Editing a minibinder against a 1,3-beta-glucan synthase regulator

The target is a 1,3-beta-glucan synthase regulator from Eubacteriales, possibly a single domain of it.

Target sequence: MSIIGEFNKEFRIDVSCDASDEKEINTLINFASIKIPAEYLELIREKTELEISIQNKKYIRIWGASGCIEMNDAYYIQKYIPSSLAIGDDEDGNAIVYADGKNGFGVYVVAFNDIDADEMKFIARSLREIFILGIGIEKLLAL

Starting binder sequence: MDRERLRRIRRKLLSPGYVSGETRERLEELFEDLERRAPGDTDLFFLYIYHQAGYLAKMDLSPEAKEERARRILSFYQRVKRAYQ

A model of the two together, with the target as the first chain:
Amino acid sequence: MSIIGEFNKEFRIDVSCDASDEKEINTLINFASIKIPAEYLELIREKTELEISIQNKKYIRIWGASGCIEMNDAYYIQKYIPSSLAIGDDEDGNAIVYADGKNGFGVYVVAFNDIDADEMKFIARSLREIFILGIGIEKLLAL
Amino acid sequence: MDRERLRRIRRKLLSPGYVSGETRERLEELFEDLERRAPGDTDLFFLYIYHQAGYLAKMDLSPEAKEERARRILSFYQRVKRAYQ
Repeated sequence: MSIIGEFNKEFRIDVSCDASDEKEINTLINFASIKIPAEYLELIREKTELEISIQNKKYIRIWGASGCIEMNDAYYIQKYIPSSLAIGDDEDGNAIVYADGKNGFGVYVVAFNDIDADEMKFIARSLREIFILGIGIEKLLAL
Repeated sequence: MDRERLRRIRRKLLSPGYVSGETRERLEELFEDLERRAPGDTDLFFLYIYHQAGYLAKMDLSPEAKEERARRILSFYQRVKRAYQ
């Protein structure tokens, strides 16, 4: 079953775009400074630019392959957090990033105007923990 | 910000019928501000607004969703402007 089909009831996908194609996926893999978690690749092979409502209170967006490359390059994410990949945002100036941070490898949030490994806030170990188990919802809503 | 891409995004979002007339007028102010800042990228929140507009421009959305997304971008833009005054 796809990860989208298993989403916790607290999350609702309101808008999405078509899947990233394999050329775009391969370009992203070659771009990344980390081994990209399979959960993210599986997600964007299904849908991209996912606009996800959290309890009808806040939105987060998960980018497709091309958007991911563009945003990481534009903000120099890997320069400031070498073992990272930004994969989304909260539509309010915060990046959602995979990173090897103080809580180990996981999903963190960092402000686009203060991209710094010491400023990252740990959310969960994976997107599956967030979207399926609902871990980190309180932290995402507090942004 | 790439000036040529910014002009393409502006043309699409300000096209007739893309959003309501009121929202279009507000977007015009936003795009005038972004164009004054292009090609610079030192203001990270204005760079973020530029990318949000780009995401909207490439989505195939219903008229209602276009209007809602544009209004959210404008809300963030106004917050950024207020914070910098």

Every structure and every change in binding described here comes from computation, and none has been measured.

1. The binder's loop residue M59 rests against the target's C17 and E49. True or false: with M59→Y, predicted binding falls below that of the parent sequence, here the starting design? True, it is predicted to bind less well. The variant cannot be placed reliably on the target, so there are no contacts to explain why.

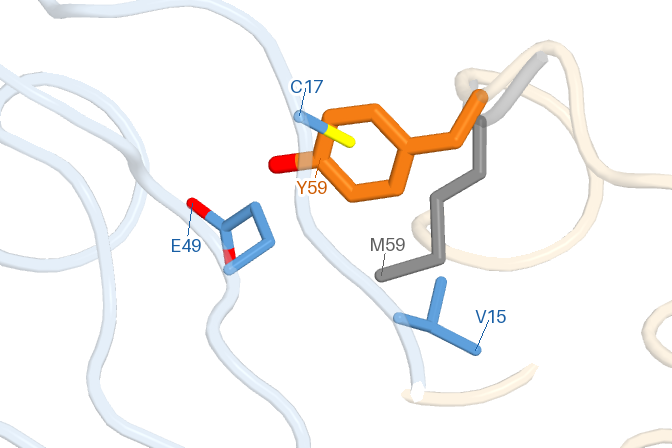
M59→Y laid onto the parent's pose near the target's V15, C17 and E49, with the old side chain gray, the new one orange and target residues blue. These views use one predicted model apiece and draw its polar contacts as dashes; a bond that most other predictions lack is treated as absent in the text.

2. Y48, in the binder's third helix, lies against the target's D89, E91, G93 and F112 and hydrogen-bonds to Y75, D89 and E91. How does Y48→H compare with the parent sequence? It is predicted to bind more weakly. No dependable pose emerges; perhaps histidine's smaller, more polar ring fills this site poorly.

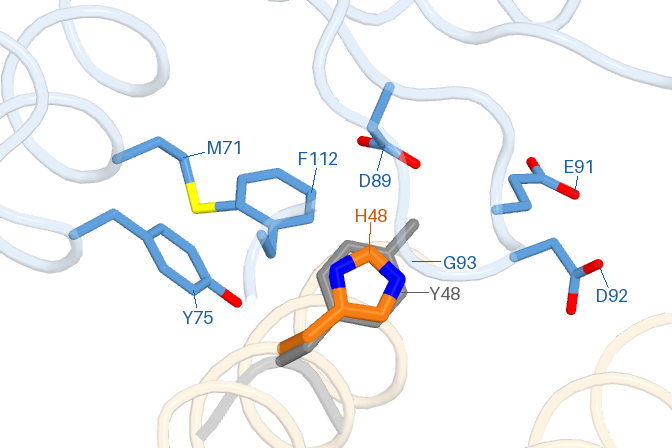
Y48→H with the target's Y75, D89, E91 and F112.

3. Return to the binder's M59, beside the target's C17 and E49. Does M59→W make the binder stick better? No, predicted binding gets worse. The placement is again uncertain, so it is only a guess that this loop has trouble accommodating tryptophan's double ring.

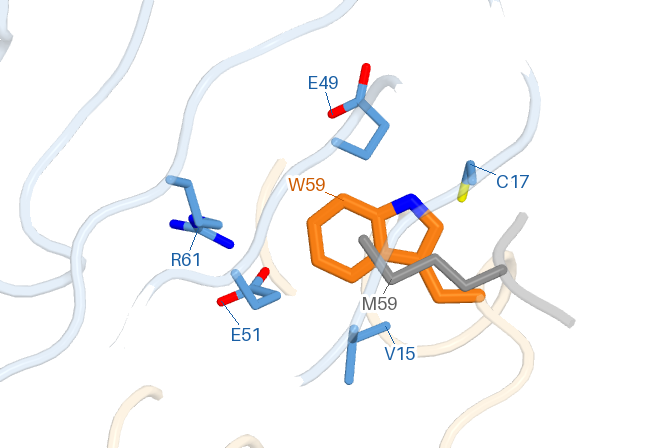
M59→W with the target's V15, C17 and E49.

4. The binder's Y48 sits between the target's F112 and its acidic D89 and E91. Would you keep Y48→W or drop it? Drop it; predicted binding suffers. The model finds no convincing arrangement. A site that surrounds one ring with so many neighbours may lack room for two.

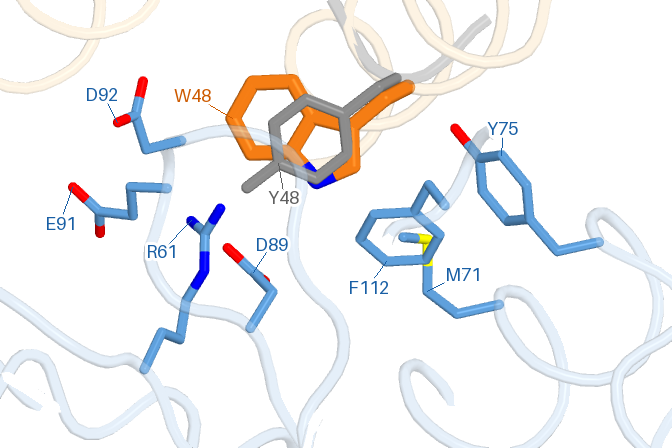
Y48→W with the target's Y75, D89, E91 and F112.

5. L47, also in the binder's third helix, leans on the target's helical residue Y75. True or false: L47→Y leaves the binder weaker than the parent sequence? True, according to the prediction. There is no trustworthy pose to inspect, but a long, rigid ring may fit against that helix less easily than leucine does.

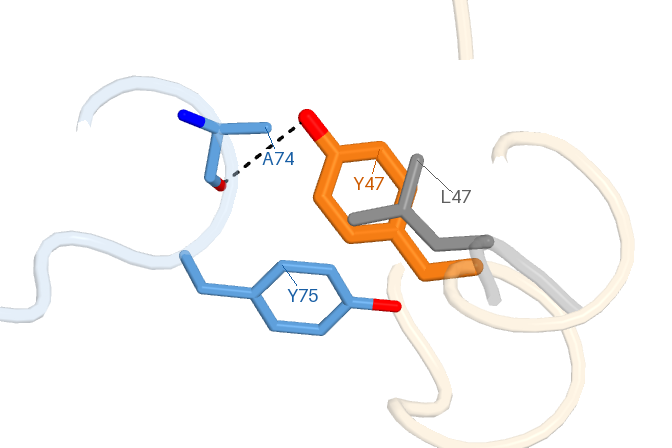
L47→Y with the target's A74 and Y75.

6. One turn along, the binder's H51 touches the target's M71 and Y75. How does the H51→K variant fare against the parent sequence? Its computed binding is weaker. Its position on the target is unresolved. Plausibly, a flexible, charged lysine is a poor substitute for a flat ring beside these largely nonpolar side chains.

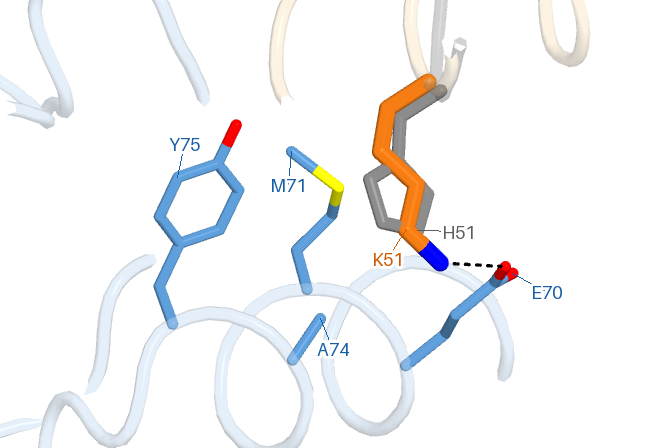
H51→K with the target's E70, M71, A74 and Y75.

7. R69, in the binder's fourth helix, touches the target's V15 and forms a salt bridge with E51, though it lies near the target's positive R61. Does R69→N help? No, it makes predicted binding worse. No reliable pose results. Short, neutral asparagine cannot form a salt bridge, which probably costs more than is gained by easing any repulsion.

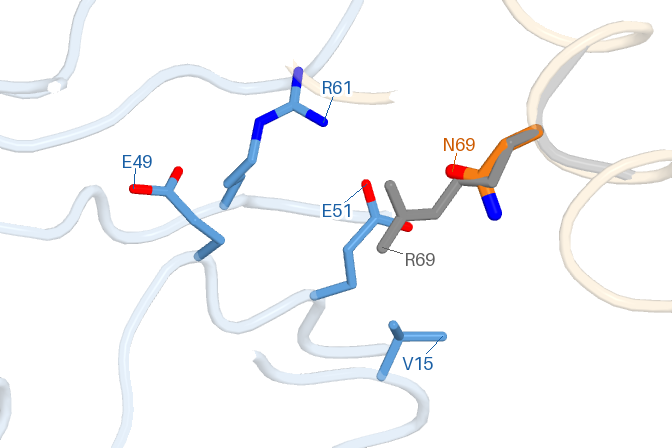
R69→N laid onto the parent's pose, with the target's V15, E49, E51 and R61.

8. F45, in the binder's third helix, rests against the target's loop residue N113. Is F45→D an edit to keep or to drop? Keep it; predicted binding improves greatly, and this becomes the parent sequence. D45 still touches N113 and now hydrogen-bonds to it, suggesting that the target's amide prefers a polar partner to a greasy ring. The binder's L47 also reaches the target's A74, while its Y55, R69 and R72 each lose a packing contact, so a wider resettling may contribute.

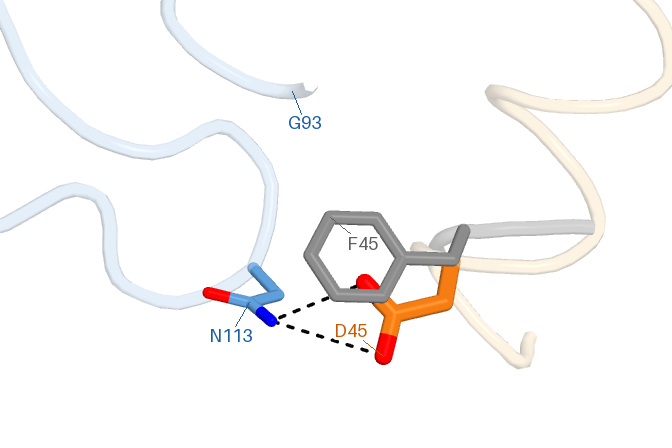
F45→D with the target's G93 and N113.

9. In the new parent sequence, Y55 of the third helix lies against the target's R61 and W63 and hydrogen-bonds to W63. True or false: Y55→F weakens binding? True, it is predicted to bind less well. F55 keeps both neighbours and adds the target's E49 and M71, but the hydrogen bond is gone. The binder's H51 and L47 also lose bonds to the target's Y75, despite new contacts with E70 and E91. The hydroxyl may help hold the helix in position.

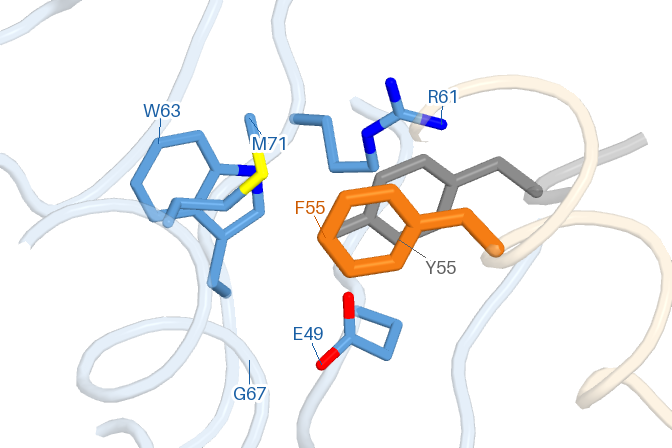
Y55→F with the target's E49, R61, W63 and M71.

10. With D45 in place, the binder's M59 touches the target's V15 and E51. How does M59→Y compare with the parent sequence now? It is predicted to bind more tightly and is carried forward. The new tyrosine covers the target's V15, C17 and E49 and hydrogen-bonds to the E49 backbone. The binder's R69 gains a salt bridge to the target's D14, while L47 loses a backbone bond to Y75. The same edit lost ground in trial 1, so D45 presumably settles the binder where this ring can be useful.

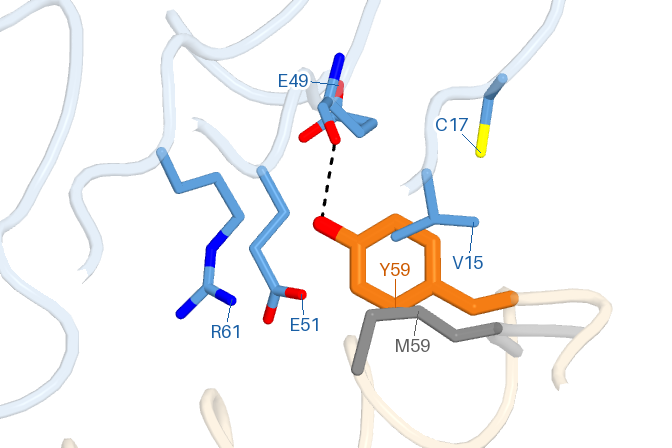
M59→Y with the target's V15, C17, E49 and E51.

11. R72, in the binder's fourth helix, lies against the target's own Y59 and forms a salt bridge with its E91. Does R72→P improve the grip? No, predicted binding becomes far worse. P72 makes no lasting contact, and the pose shifts. Proline both removes the charge and tends to disrupt a helix, and this trial cannot separate the two effects.

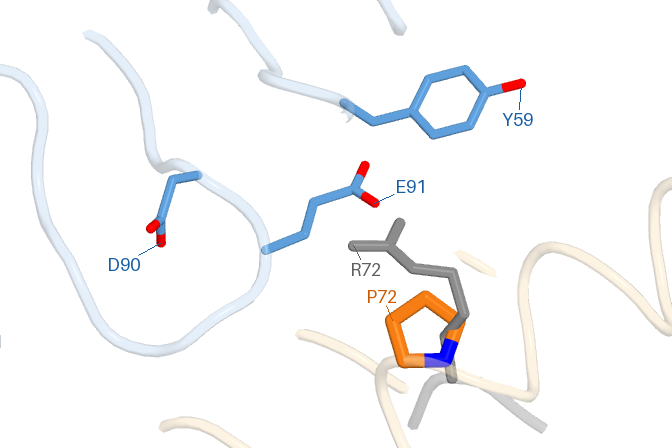
R72→P with the target's Y59, D90 and E91.

12. The binder's loop residue D60 only grazes the target's V15. Would you keep D60→E or drop it? Either would do; predicted binding hardly moves, and the parent sequence stays. E60 brushes V15 just as lightly. Lengthening a side chain at the rim while keeping its charge apparently matters little.

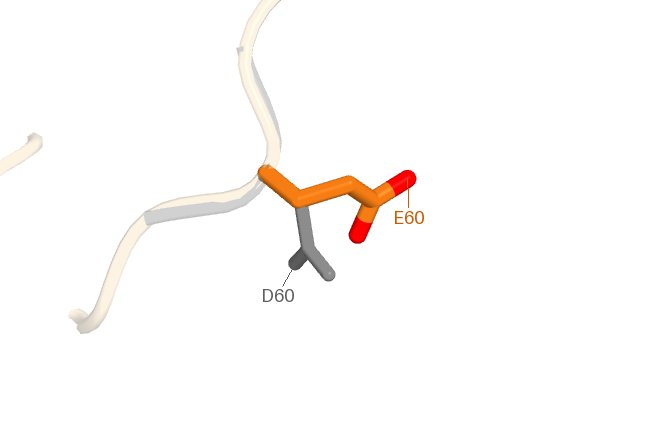
D60→E, with no target residue close enough to draw.

13. The binder's Y48 now lies against the target's D89, E91, D92, G93 and F112, with hydrogen bonds to D89 and the E91 and D92 backbone, plus a backbone bond to Y75. True or false: Y48→F weakens binding? False; it is predicted to bind about as well, and the parent sequence is retained. F48 keeps the packing and the Y75 bond but loses the other hydrogen bonds. The binder's L47 and Y59 gain bonds to the target's Y75 and R61, respectively, which may compensate. The ring's fit seems to matter more than its hydroxyl.

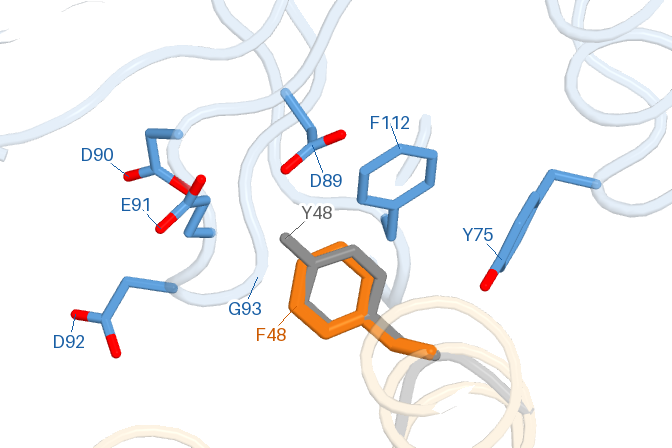
Y48→F with the target's Y75, D89, E91, D92 and F112.

14. The binder's L47 sits against the target's A74 and Y75. How does L47→F compare with the parent sequence? It is predicted to bind far more weakly. F47 touches the same pair, and the binder's L44 gains a backbone bond to Y75. However, the binder's H51 loses its hold on Y75, and D45 its packing against the target's N113. The larger ring probably pushes its neighbours out of place, as tyrosine may have done here.

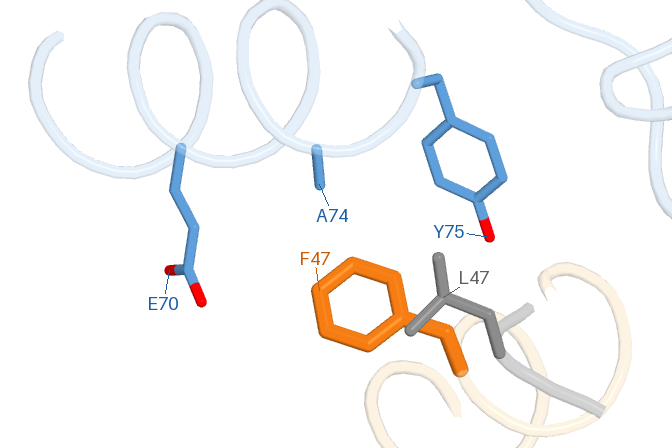
L47→F with the target's E70, A74 and Y75.

15. The binder's R69 now forms salt bridges with both D14 and E51 of the target. Does R69→N give better binding in this setting? No, the prediction is far worse. N69 manages only a hydrogen bond to E51, and the binder's H51 loses its bond to the target's Y75. These two acids appear to need a long, positively charged partner.

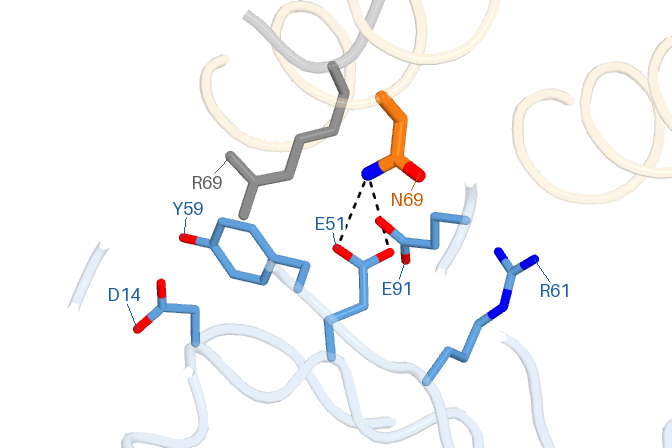
R69→N with the target's D14, E51 and R61.

16. K81, in the binder's fourth helix, has no persistent contact with the target. Should K81→R be kept or dropped? It makes little difference to predicted binding, so the parent sequence stands. R81 does not engage the target either, and exchanging positive residues away from the interface would be expected to change little.

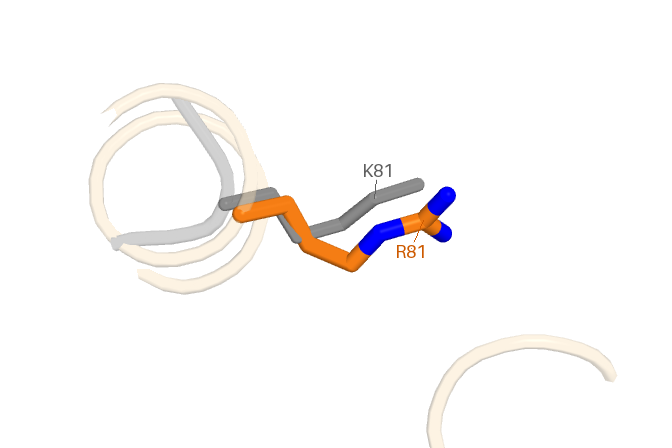
K81→R, with no target residue near enough to show.

17. The binder's loop residue D41 also makes no regular contact with the target. True or false: D41→P lowers predicted binding? False; it stays about level, and the edit is not carried forward. P41 remains clear of the target. Unlike position 72, this position has no salt bridge to lose, and loops often accept proline more readily than helices do.

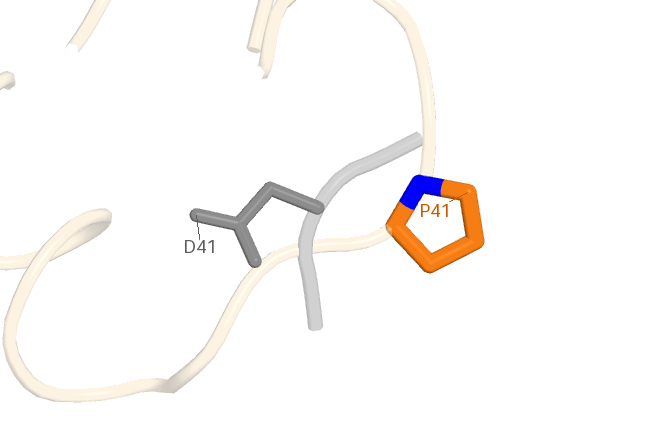
D41→P, with no target residue within drawing range.

18. The binder's Y48 still fills the site lined by the target's D89, E91, D92, G93 and F112. How does Y48→W compare with the present parent sequence? Its modelled binding is far weaker. The binder adopts a different pose, with W48 against the target's E49, R61 and W63. That relocation suggests tryptophan is too large for the original site, consistent with trial 4.

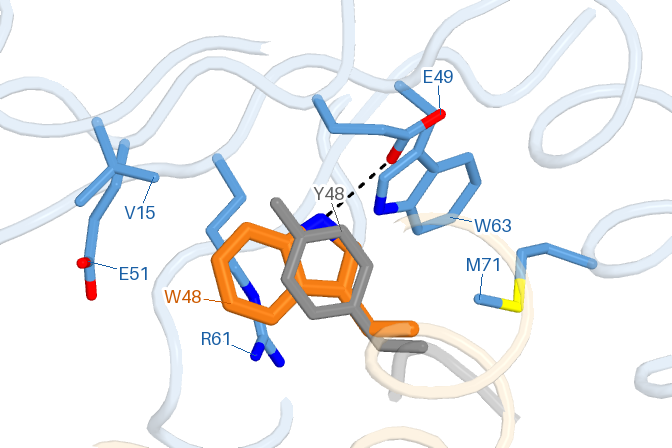
Y48→W with the parent laid onto the variant's pose, showing the target's E49, R61 and W63.

19. R5, in the binder's first helix, forms a salt bridge with the target's E70. Does R5→N make the binder hold on better? No, predicted binding stays roughly where it was, and the parent sequence is unchanged. N5 has no stable contact with the target. The lost bridge probably contributed little, as is common for charge pairs exposed to water.

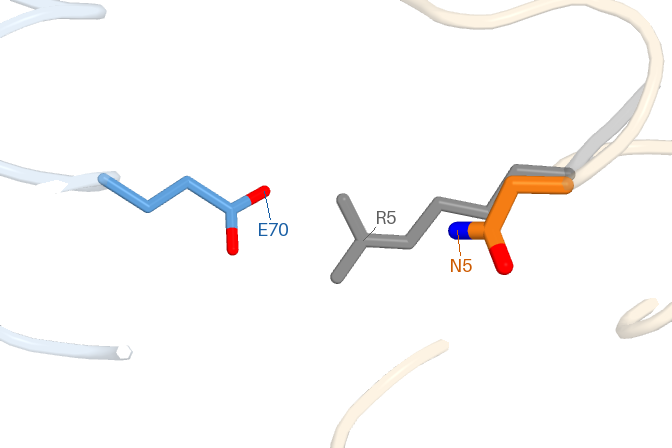
R5→N with the target's E70.

The best design overall carries F45→D and M59→Y. It is predicted to bind far better than the starting design, with a confidently modelled interface.

Final binder sequence: MDRERLRRIRRKLLSPGYVSGETRERLEELFEDLERRAPGDTDLDFLYIYHQAGYLAKYDLSPEAKEERARRILSFYQRVKRAYQ

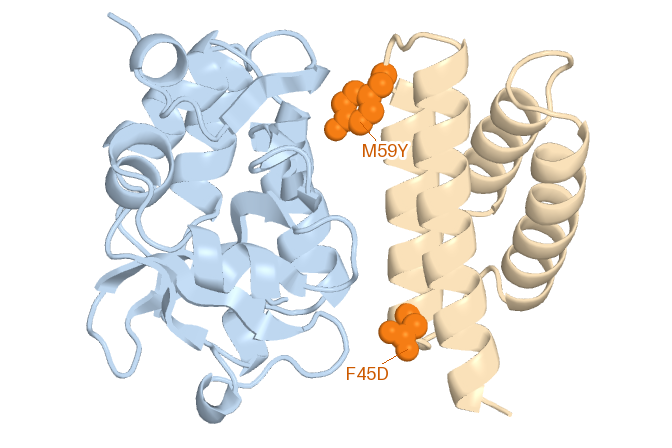
The final complex, with the target pale blue, the binder pale orange and the side chains that differ from the start as orange spheres.

What does this target want from a binder? Along the binder's third helix, the predictions favor aspartate at 45 to hydrogen-bond with the target's N113, leucine at 47 against A74 and Y75, and histidine over lysine at 51 beside M71 and Y75. Position 48 suits a six-membered aromatic ring, either tyrosine or phenylalanine, against the target's D89, E91 and F112. At 55 they favor tyrosine, which can hydrogen-bond to the target's W63. Tyrosine at loop position 59 helps cover the target's V15, C17 and E49, but it did so only with D45 present.

On the fourth helix, the predictions favor arginine at 69 for the target's D14 and E51, and at 72 for its E91. The binder's L44, L61, F76 and R79 also touch the target but were never varied, while positions 5, 41, 60 and 81 tolerate the edits tried. The predictions weigh against aromatic rings at 47, histidine or tryptophan at 48, phenylalanine at 55, asparagine at 69 and proline at 72. Tryptophan at 59 also fared worse, though it was tried only in the starting design.